A minibinder against a DUF5329 domain-containing protein

The starting design is a 66-residue helical minibinder that rests against a DUF5329 domain-containing protein from Gammaproteobacteria through its first and fourth helices and a loop. All structures and changes in binding described here are computed, and none has been confirmed by measurement.

Target sequence: MNKYLMISVMLLISFGARATDNLQQEVTHLLNFVKSSSCIFIRNGDEHSAKDAAKHIQRKYEHYEDDIQTAEQFIELSATKSTMSGDIYHVKCNGVKQTSQGWLTNELYRFRAQQENLQPSNAAG

Starting binder sequence: MTPLEELEEHIKLEGDPDSEAANQALGILQDPGKSDEEKMAALEALAEKYPGSEFSSIFEGFKARL

Here is the predicted structure of the unmutated complex.
């Protein structure tokens, strides 16, 4: 009779991931997502390639880096709008235009869900 | 930061280094021989030369904030 399953309590202290705990990973993912897309990026009325858009977002990230502690702040400060003109940035993929903020936020949440599924079951620490 | 210094910062952030309009705007803004009035006049002329450019959009936003 094998009634005693030894539950190996590996202390997996999974602190609920705060957005800041994975900033570099999430920013790197989002920049690669932009760079590898087949989309056209629209800012201030001009169209830009994915490669040019990734370079521009990287430049704004570096400028605002001291104010960016979460990927949501990265999106808001680096990829959402022109501060001077007020122009909201857009992306057009396969003829579908949407805001760059919405597009990147959707990918951020998809990426976070994927990362959660790759971890062993979480134990509250 | 002065208004023209703020404009210069935003052109550097949002401009393409290969953009002729952005490069000319930076040249105007960085010219120590121009007064602010002379810089504004040159920037107005530049916006007329490149209508519909990213520079002209940024410059219109800048003027609206003055």
């Amino acid at each position: 009779m094998n009634k005693y399953l030894m539950i190996s309590v590996m202390l997996l202290i999974s602190f609920g991931a705060r957005a800041t705990d994975n900033l570099q990973q999430e920013v790197t993912h989002l920049l690669n997502f932009v760079k590898s897309s087949s989309c056209i990026f629209i800012r201030n009325g001009d169209e830009h390639s994915a490669k040019d858009a990734a370079k521009h977002i990287q430049r704004k990230y570096e400028h605002y880096e001291d104010d960016i502690q979460t990927a949501e702040q990265f999106i808001e400060l680096s990829a959402t709008k022109s501060t001077m003109s007020g122009d909201i940035y857009h992306v057009k993929c396969n003829g579908v235009k949407q805001t760059s903020q919405g597009w990147l936020t959707n990918e951020l949440y998809r990426f976070r869900a994927q990362q959660e599924n790759l971890q062993p079951s979480n134990a509250a620490g | 930061m002065t208004p023209l210094e703020e404009l210069e910062e935003h052109i550097k952030l949002e401009g393409d280094p290969d953009s002729e309009a952005a490069n000319q705007a930076l040249g105007i803004l960085q010219d120590p021989g121009k007064s602010d009035e002379e810089k504004m006049a040159a920037l107005e002329a530049l916006a007329e030369k490149y209508p519909g450019s990213e520079f002209s959009s940024i410059f219109e936003g800048f003027k609206a904030r003055l």

Binder Leu13 and Gly15 hydrogen-bond through their backbones to the target's helical Arg59. Binder Glu14 and Glu54 reach a polar patch around target Arg43 and Asn44, while Ile58, Phe62 and Arg65 of the fourth helix gather around the target's loop residue Met84. Each candidate edits the incumbent, the best binder so far, and is compared with it.

The first candidate changes histidine 10 to arginine, proline 51 to serine and serine 57 to glycine. His10, in the first helix, touches target Thr83 and Met84; Pro51, in a loop, has no stable contact; Ser57, in the fourth helix, meets target Asn44. Predicted binding is reduced. The candidate cannot be placed reliably, and no single edit can be blamed.

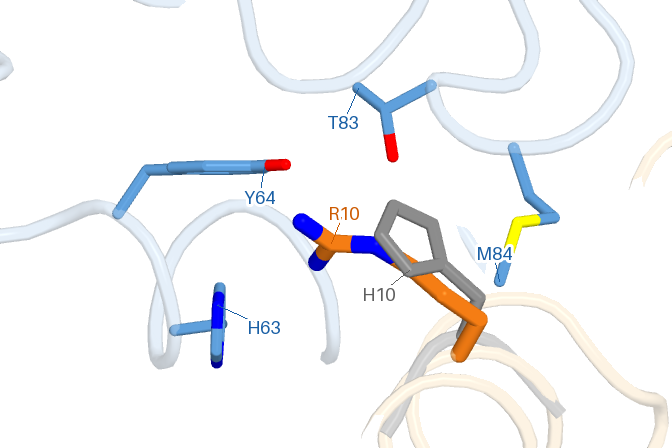
Histidine 10 to arginine near target Thr83 and Met84, with the old side chain gray, the new one orange and target residues blue. Only one of the repeated predictions is pictured each time, with dashes for its possible hydrogen bonds; the discussion ignores those that don't recur across predictions.

Isoleucine 58 to histidine replaces a side chain lying against target Met84. This is a poorer predicted binder. Its position on the target is uncertain, but a polar ring plausibly suits methionine less well than an aliphatic group does.

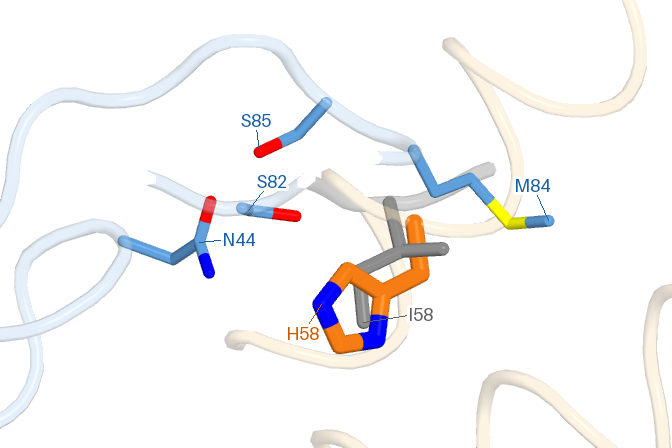
Isoleucine 58 to histidine, with target Asn44, Ser82, Met84 and Ser85.

Glycine 15 to leucine alters the loop after the first helix, where the backbone bonds to target Arg59. The edit is predicted to be strongly beneficial and is carried forward. Leu15 keeps that bond and adds no contact itself. Its neighbor Asp16, however, gains salt bridges to target Arg43 and Arg59 and a hydrogen bond to His48, while binder Glu14 loses its salt bridge to target Lys60. Replacing flexible glycine may settle the loop so that the aspartate faces these partners.

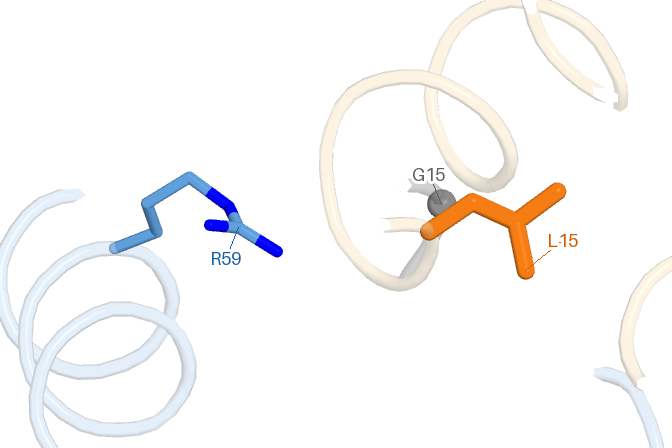
Glycine 15 to leucine beside target Arg59.

Leucine 13 to glutamate edits a first-helix residue that now nestles against target Arg59, Lys60, His63 and Tyr64. Predicted binding falls sharply. Glu13 keeps the backbone bond and adds a hydrogen bond to Tyr64, but no longer lies against Arg59, and binder Glu9 stops resting on His63. Despite its positive charges, this site seems to prefer nonpolar cover for its rings and long side-chain stems.

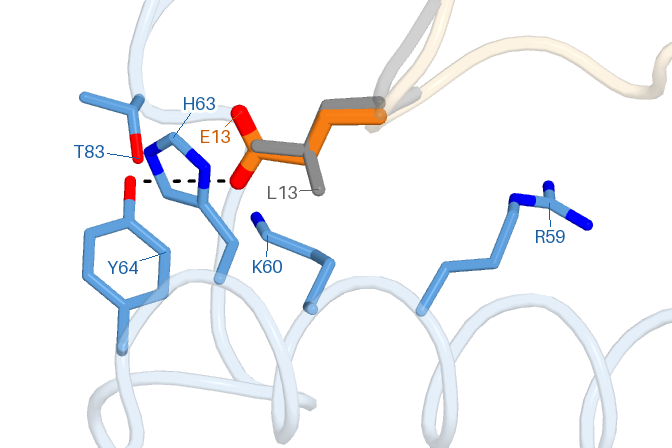
Leucine 13 to glutamate among target Arg59, Lys60, His63 and Tyr64.

Leucine 13 to aspartate puts a shorter acid against the same target residues. It ranks much worse, and no dependable arrangement emerges. Lost hydrophobic contact and the cost of stripping water from a charge could explain both acids.

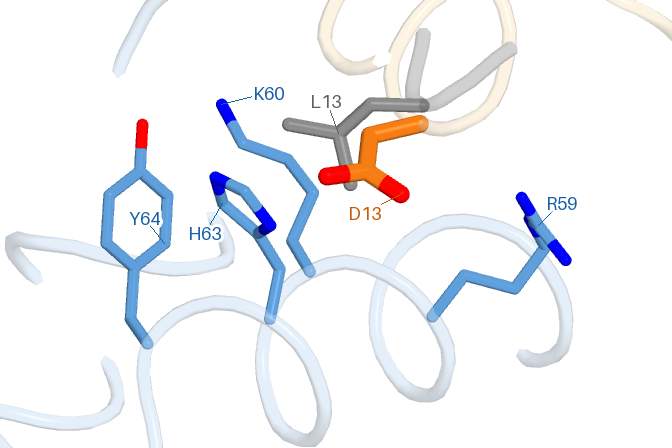
Leucine 13 to aspartate, with target Arg59, Lys60, His63 and Tyr64.

Leucine 15 to phenylalanine revisits the residue whose backbone holds target Arg59. Predicted binding is essentially unchanged, so leucine stays. The backbone bond persists, while binder Glu14 trades target Ser82 and Thr83 for His56, Lys60 and Tyr89. This fits a position that shapes the loop without pressing its side chain into the target.

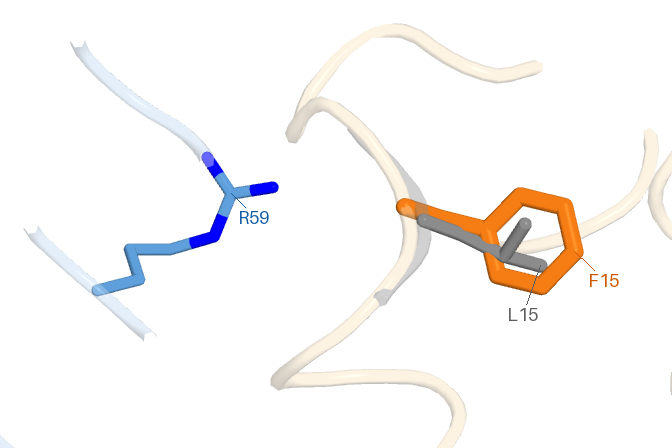
Leucine 15 to phenylalanine beside target Arg59.

The next candidate combines leucine 13 to tryptophan, serine 53 to alanine and arginine 65 to leucine. Leu13 occupies the site by target His63, loop residue Ser53 grazes target Asn44 and Asp46, and Arg65 leans on Met84. The set is predicted to be highly deleterious. No reliable complex results; tryptophan may be too bulky, but its effect is not isolated.

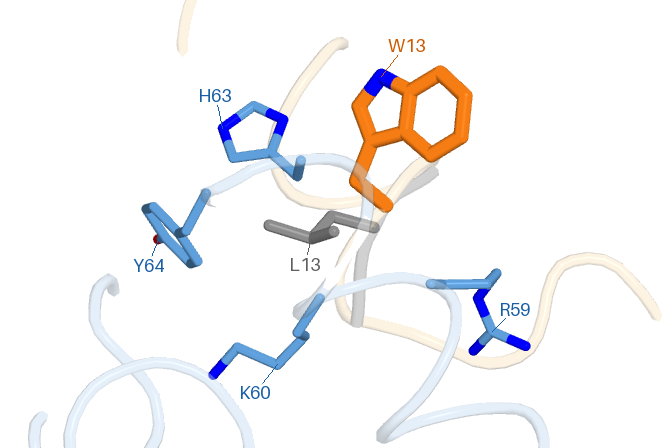
Leucine 13 to tryptophan, overlaid on the earlier design's pose, with target Arg59, Lys60, His63 and Tyr64.

Leucine 7 to methionine comes with glutamate 14 to serine and glutamate 54 to serine. In the first helix, Leu7 only brushes target Met84, while Glu14 bonds to Arg43, Ser82 and Thr83. Glu54 forms a salt bridge with target Arg43 and bonds to Asn44, Asp46 and His48. The result is a far poorer predicted binder, with no convincing placement. Serine lacks glutamate's reach and charge, a likely cost, although the edits cannot be separated.

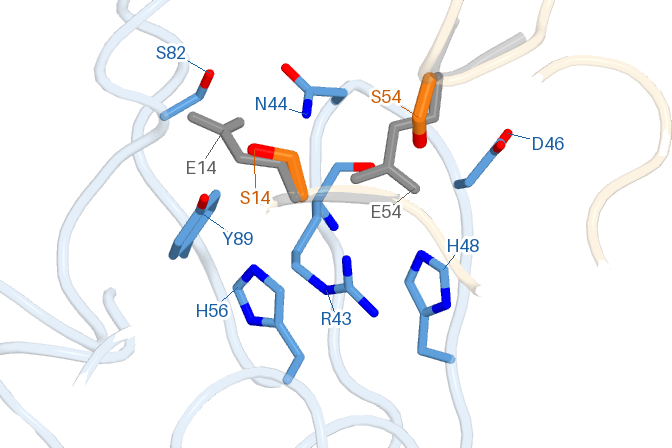
Glutamate 14 to serine and glutamate 54 to serine, overlaid on the earlier design's pose, near target Arg43, Asn44, His48 and Ser82.

Isoleucine 58 to histidine returns, now alongside Leu15, again replacing a contact with target Met84. It ranks far below the incumbent. The placement is again uncertain, suggesting that the altered loop cannot compensate.

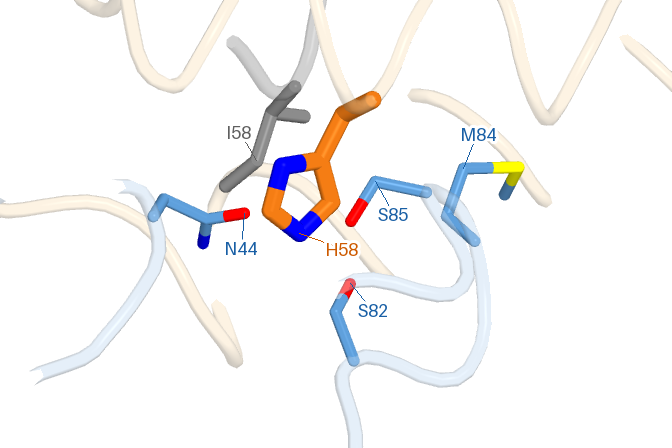
Isoleucine 58 to histidine near target Ser82, Met84 and Ser85.

Aspartate 16 to glutamate lengthens the loop acid that pairs with target Arg43 and Arg59, bonds to His48 and sits near the like-charged Asp52. The edit is predicted to be neutral and is not kept. Glu16 retains the salt bridges, loses the His48 bond and touches Asp52. Charge appears to matter more than length.

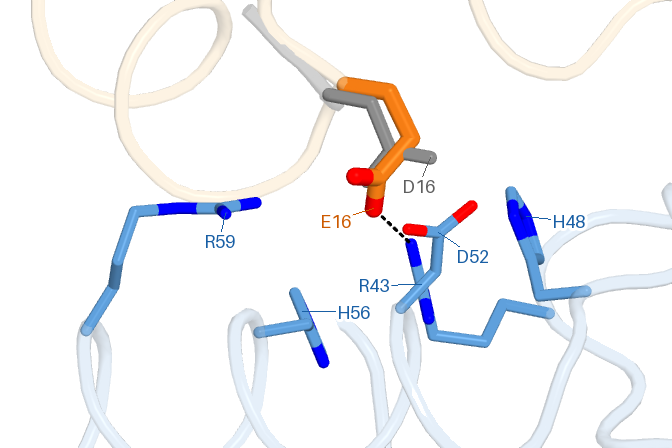
Aspartate 16 to glutamate among target Arg43, His48, Asp52 and Arg59.

Isoleucine 58 to glutamine offers target Met84 an amide in place of its hydrocarbon partner. Predicted binding is reduced. Gln58 gives up Met84 for hydrogen bonds to target Asn44, Ser82 and Ser85, and binder Glu14 switches partners. Together with histidine, this suggests that polar groups cannot replace the nonpolar contact.

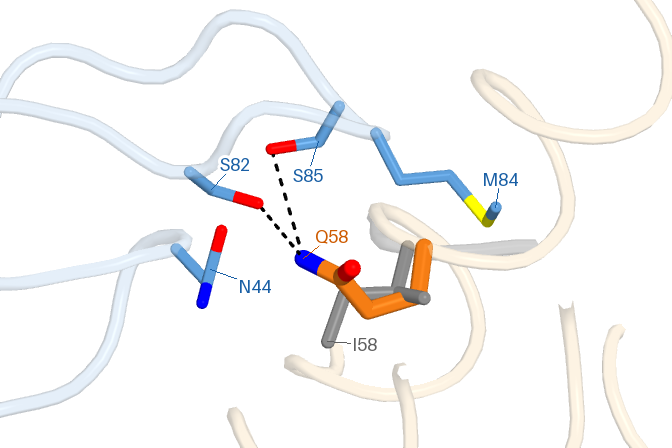
Isoleucine 58 to glutamine, with target Asn44, Ser82, Met84 and Ser85.

Another candidate joins glutamate 6 to isoleucine, glutamate 9 to alanine and phenylalanine 62 to leucine. In the first helix, Glu6 skims target Met84 and Glu9 bonds to His63; Phe62 sits against Met84. The combination ranks much worse. Ile6 and Leu62 scarcely reach Met84, and Ala9 has no lasting contact. Losing either the aromatic contact or the His63 bond could contribute.

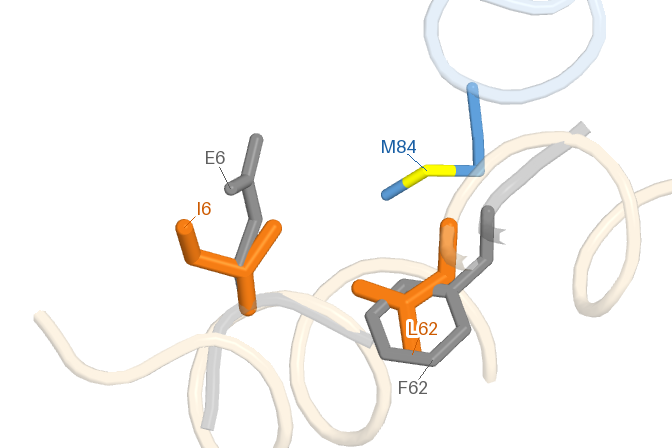
Phenylalanine 62 to leucine and glutamate 6 to isoleucine around target Met84.

Serine 57 to threonine adds a methyl group beside target Asn44. Predicted binding hardly moves, and serine remains. Thr57 bonds to the Asn44 backbone, and binder His10 gains a bond to target Thr83 as Glu14 loses its own. These small exchanges may cancel.

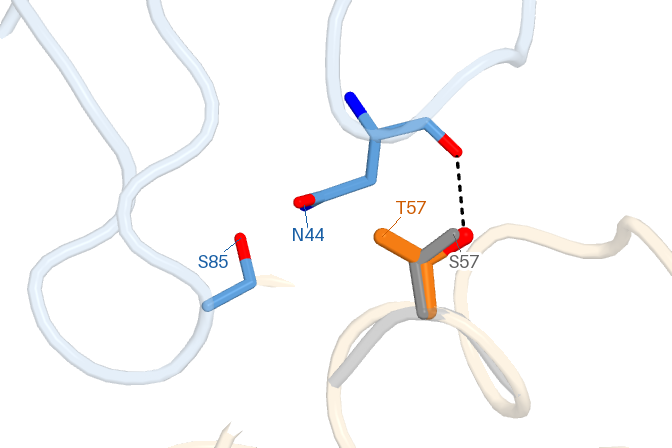
Serine 57 to threonine near target Asn44 and Ser85.

Aspartate 16 to tyrosine removes the charge facing target Arg43 and Arg59. The edit is predicted to be strongly deleterious. Tyr16 lies against target Arg43, His48 and Asp52 and makes hydrogen bonds, but the salt bridges are gone. Since glutamate is tolerated, the missing charge is the likely cause.

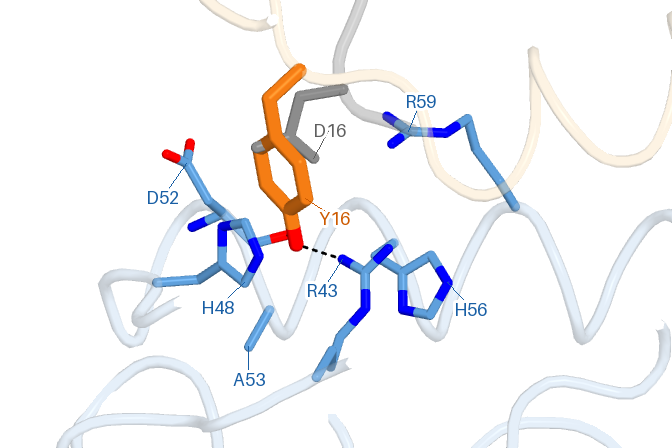
Aspartate 16 to tyrosine among target Arg43, His48, Asp52 and Arg59.

Glutamate 14 to valine is combined with glutamate 54 to histidine and arginine 65 to glutamine. The glutamates engage the polar patch around target Arg43, and Arg65 flanks Met84. Predicted binding is greatly reduced. The complex cannot be modelled with confidence; losing both acids again is a plausible, unisolated cause.

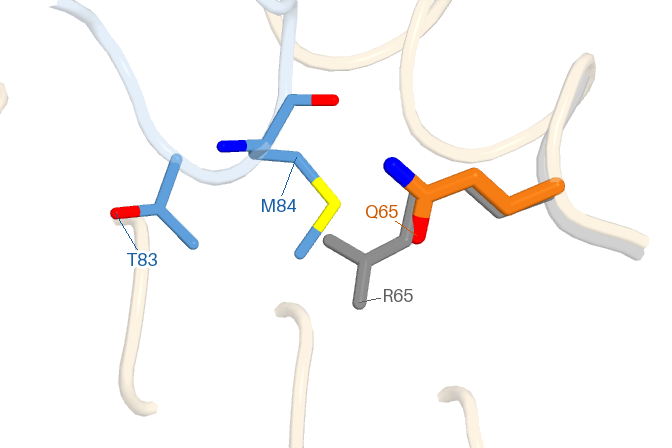
Arginine 65 to glutamine, overlaid on the earlier design's pose, with target Thr83 and Met84.

Proline 17 to tryptophan changes a loop residue in only glancing contact with target Arg59. This is a much poorer predicted binder. Trp17 finds no consistent partner, and binder Asp16 loses its salt bridge to Arg59. Proline's rigidity may help aim the neighboring acid.

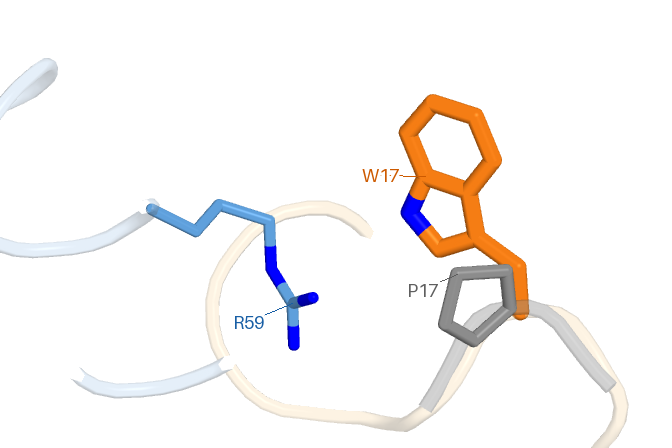
Proline 17 to tryptophan beside target Arg59.

Proline 51 to serine and serine 57 to glycine reappear, this time with serine 53 to leucine. Pro51 has no stable contact, Ser53 grazes target Asn44 and Asp46, and Ser57 rests on Asn44. Predicted binding is improved, and all three edits are kept. Leu53 lies over target Gly45 and Asp46 and bonds through its backbone to Asn44; Ser51 remains free and Gly57 makes only light contact. Binder Glu54 now meets Asn44 backbone to backbone, and Glu14 regains target Lys60. The binder may fit this turn more closely, though no edit earns individual credit.

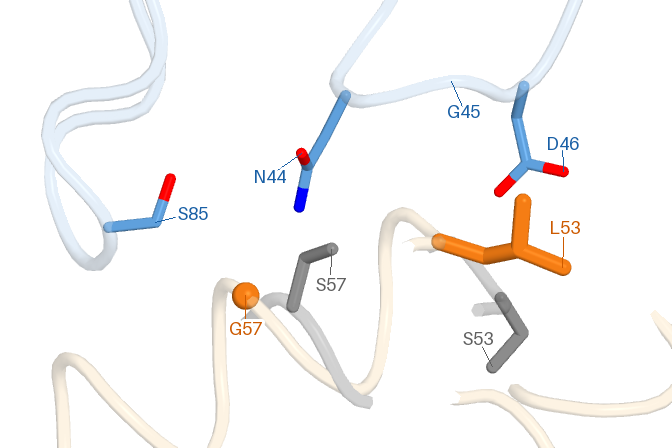
Serine 53 to leucine and serine 57 to glycine, with target Asn44, Gly45, Asp46 and Ser85.

That candidate is the best overall. It carries Leu15, Ser51, Leu53 and Gly57, has a confidently modelled interface and is a far better predicted binder than the starting design.

Final binder sequence: MTPLEELEEHIKLELDPDSEAANQALGILQDPGKSDEEKMAALEALAEKYSGLEFSGIFEGFKARL

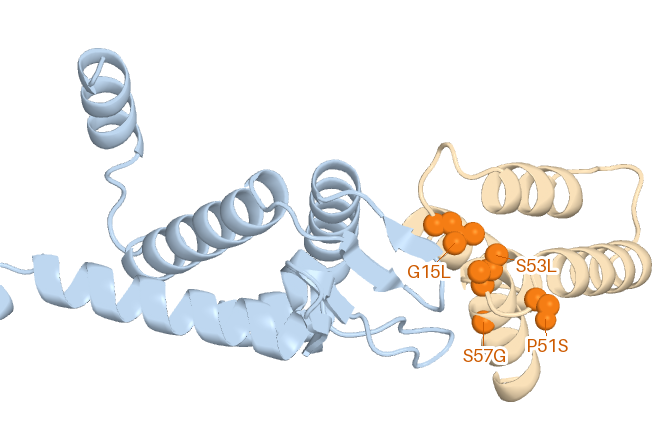
The final complex, with the target pale blue, the binder pale orange and side chains that differ from the start as orange spheres.

The predictions favor leucine at binder position 13, against target Arg59, Lys60, His63 and Tyr64, and isoleucine at 58 against Met84. They favor an acid at 16 between target Arg43 and Arg59, flanked by leucine or phenylalanine at 15 and proline at 17. Support for binder Glu14 and Glu54 at the polar patch, Phe62 and Arg65 at target Met84, and the trio Ser51, Leu53 and Gly57 comes only from combined edits. The predictions disfavor acids at 13, polar groups at 58, glycine at 15 and tryptophan at 17, and they warn against trading the salt bridges at 16 or the nonpolar contacts at 13 and 58 for extra hydrogen bonds.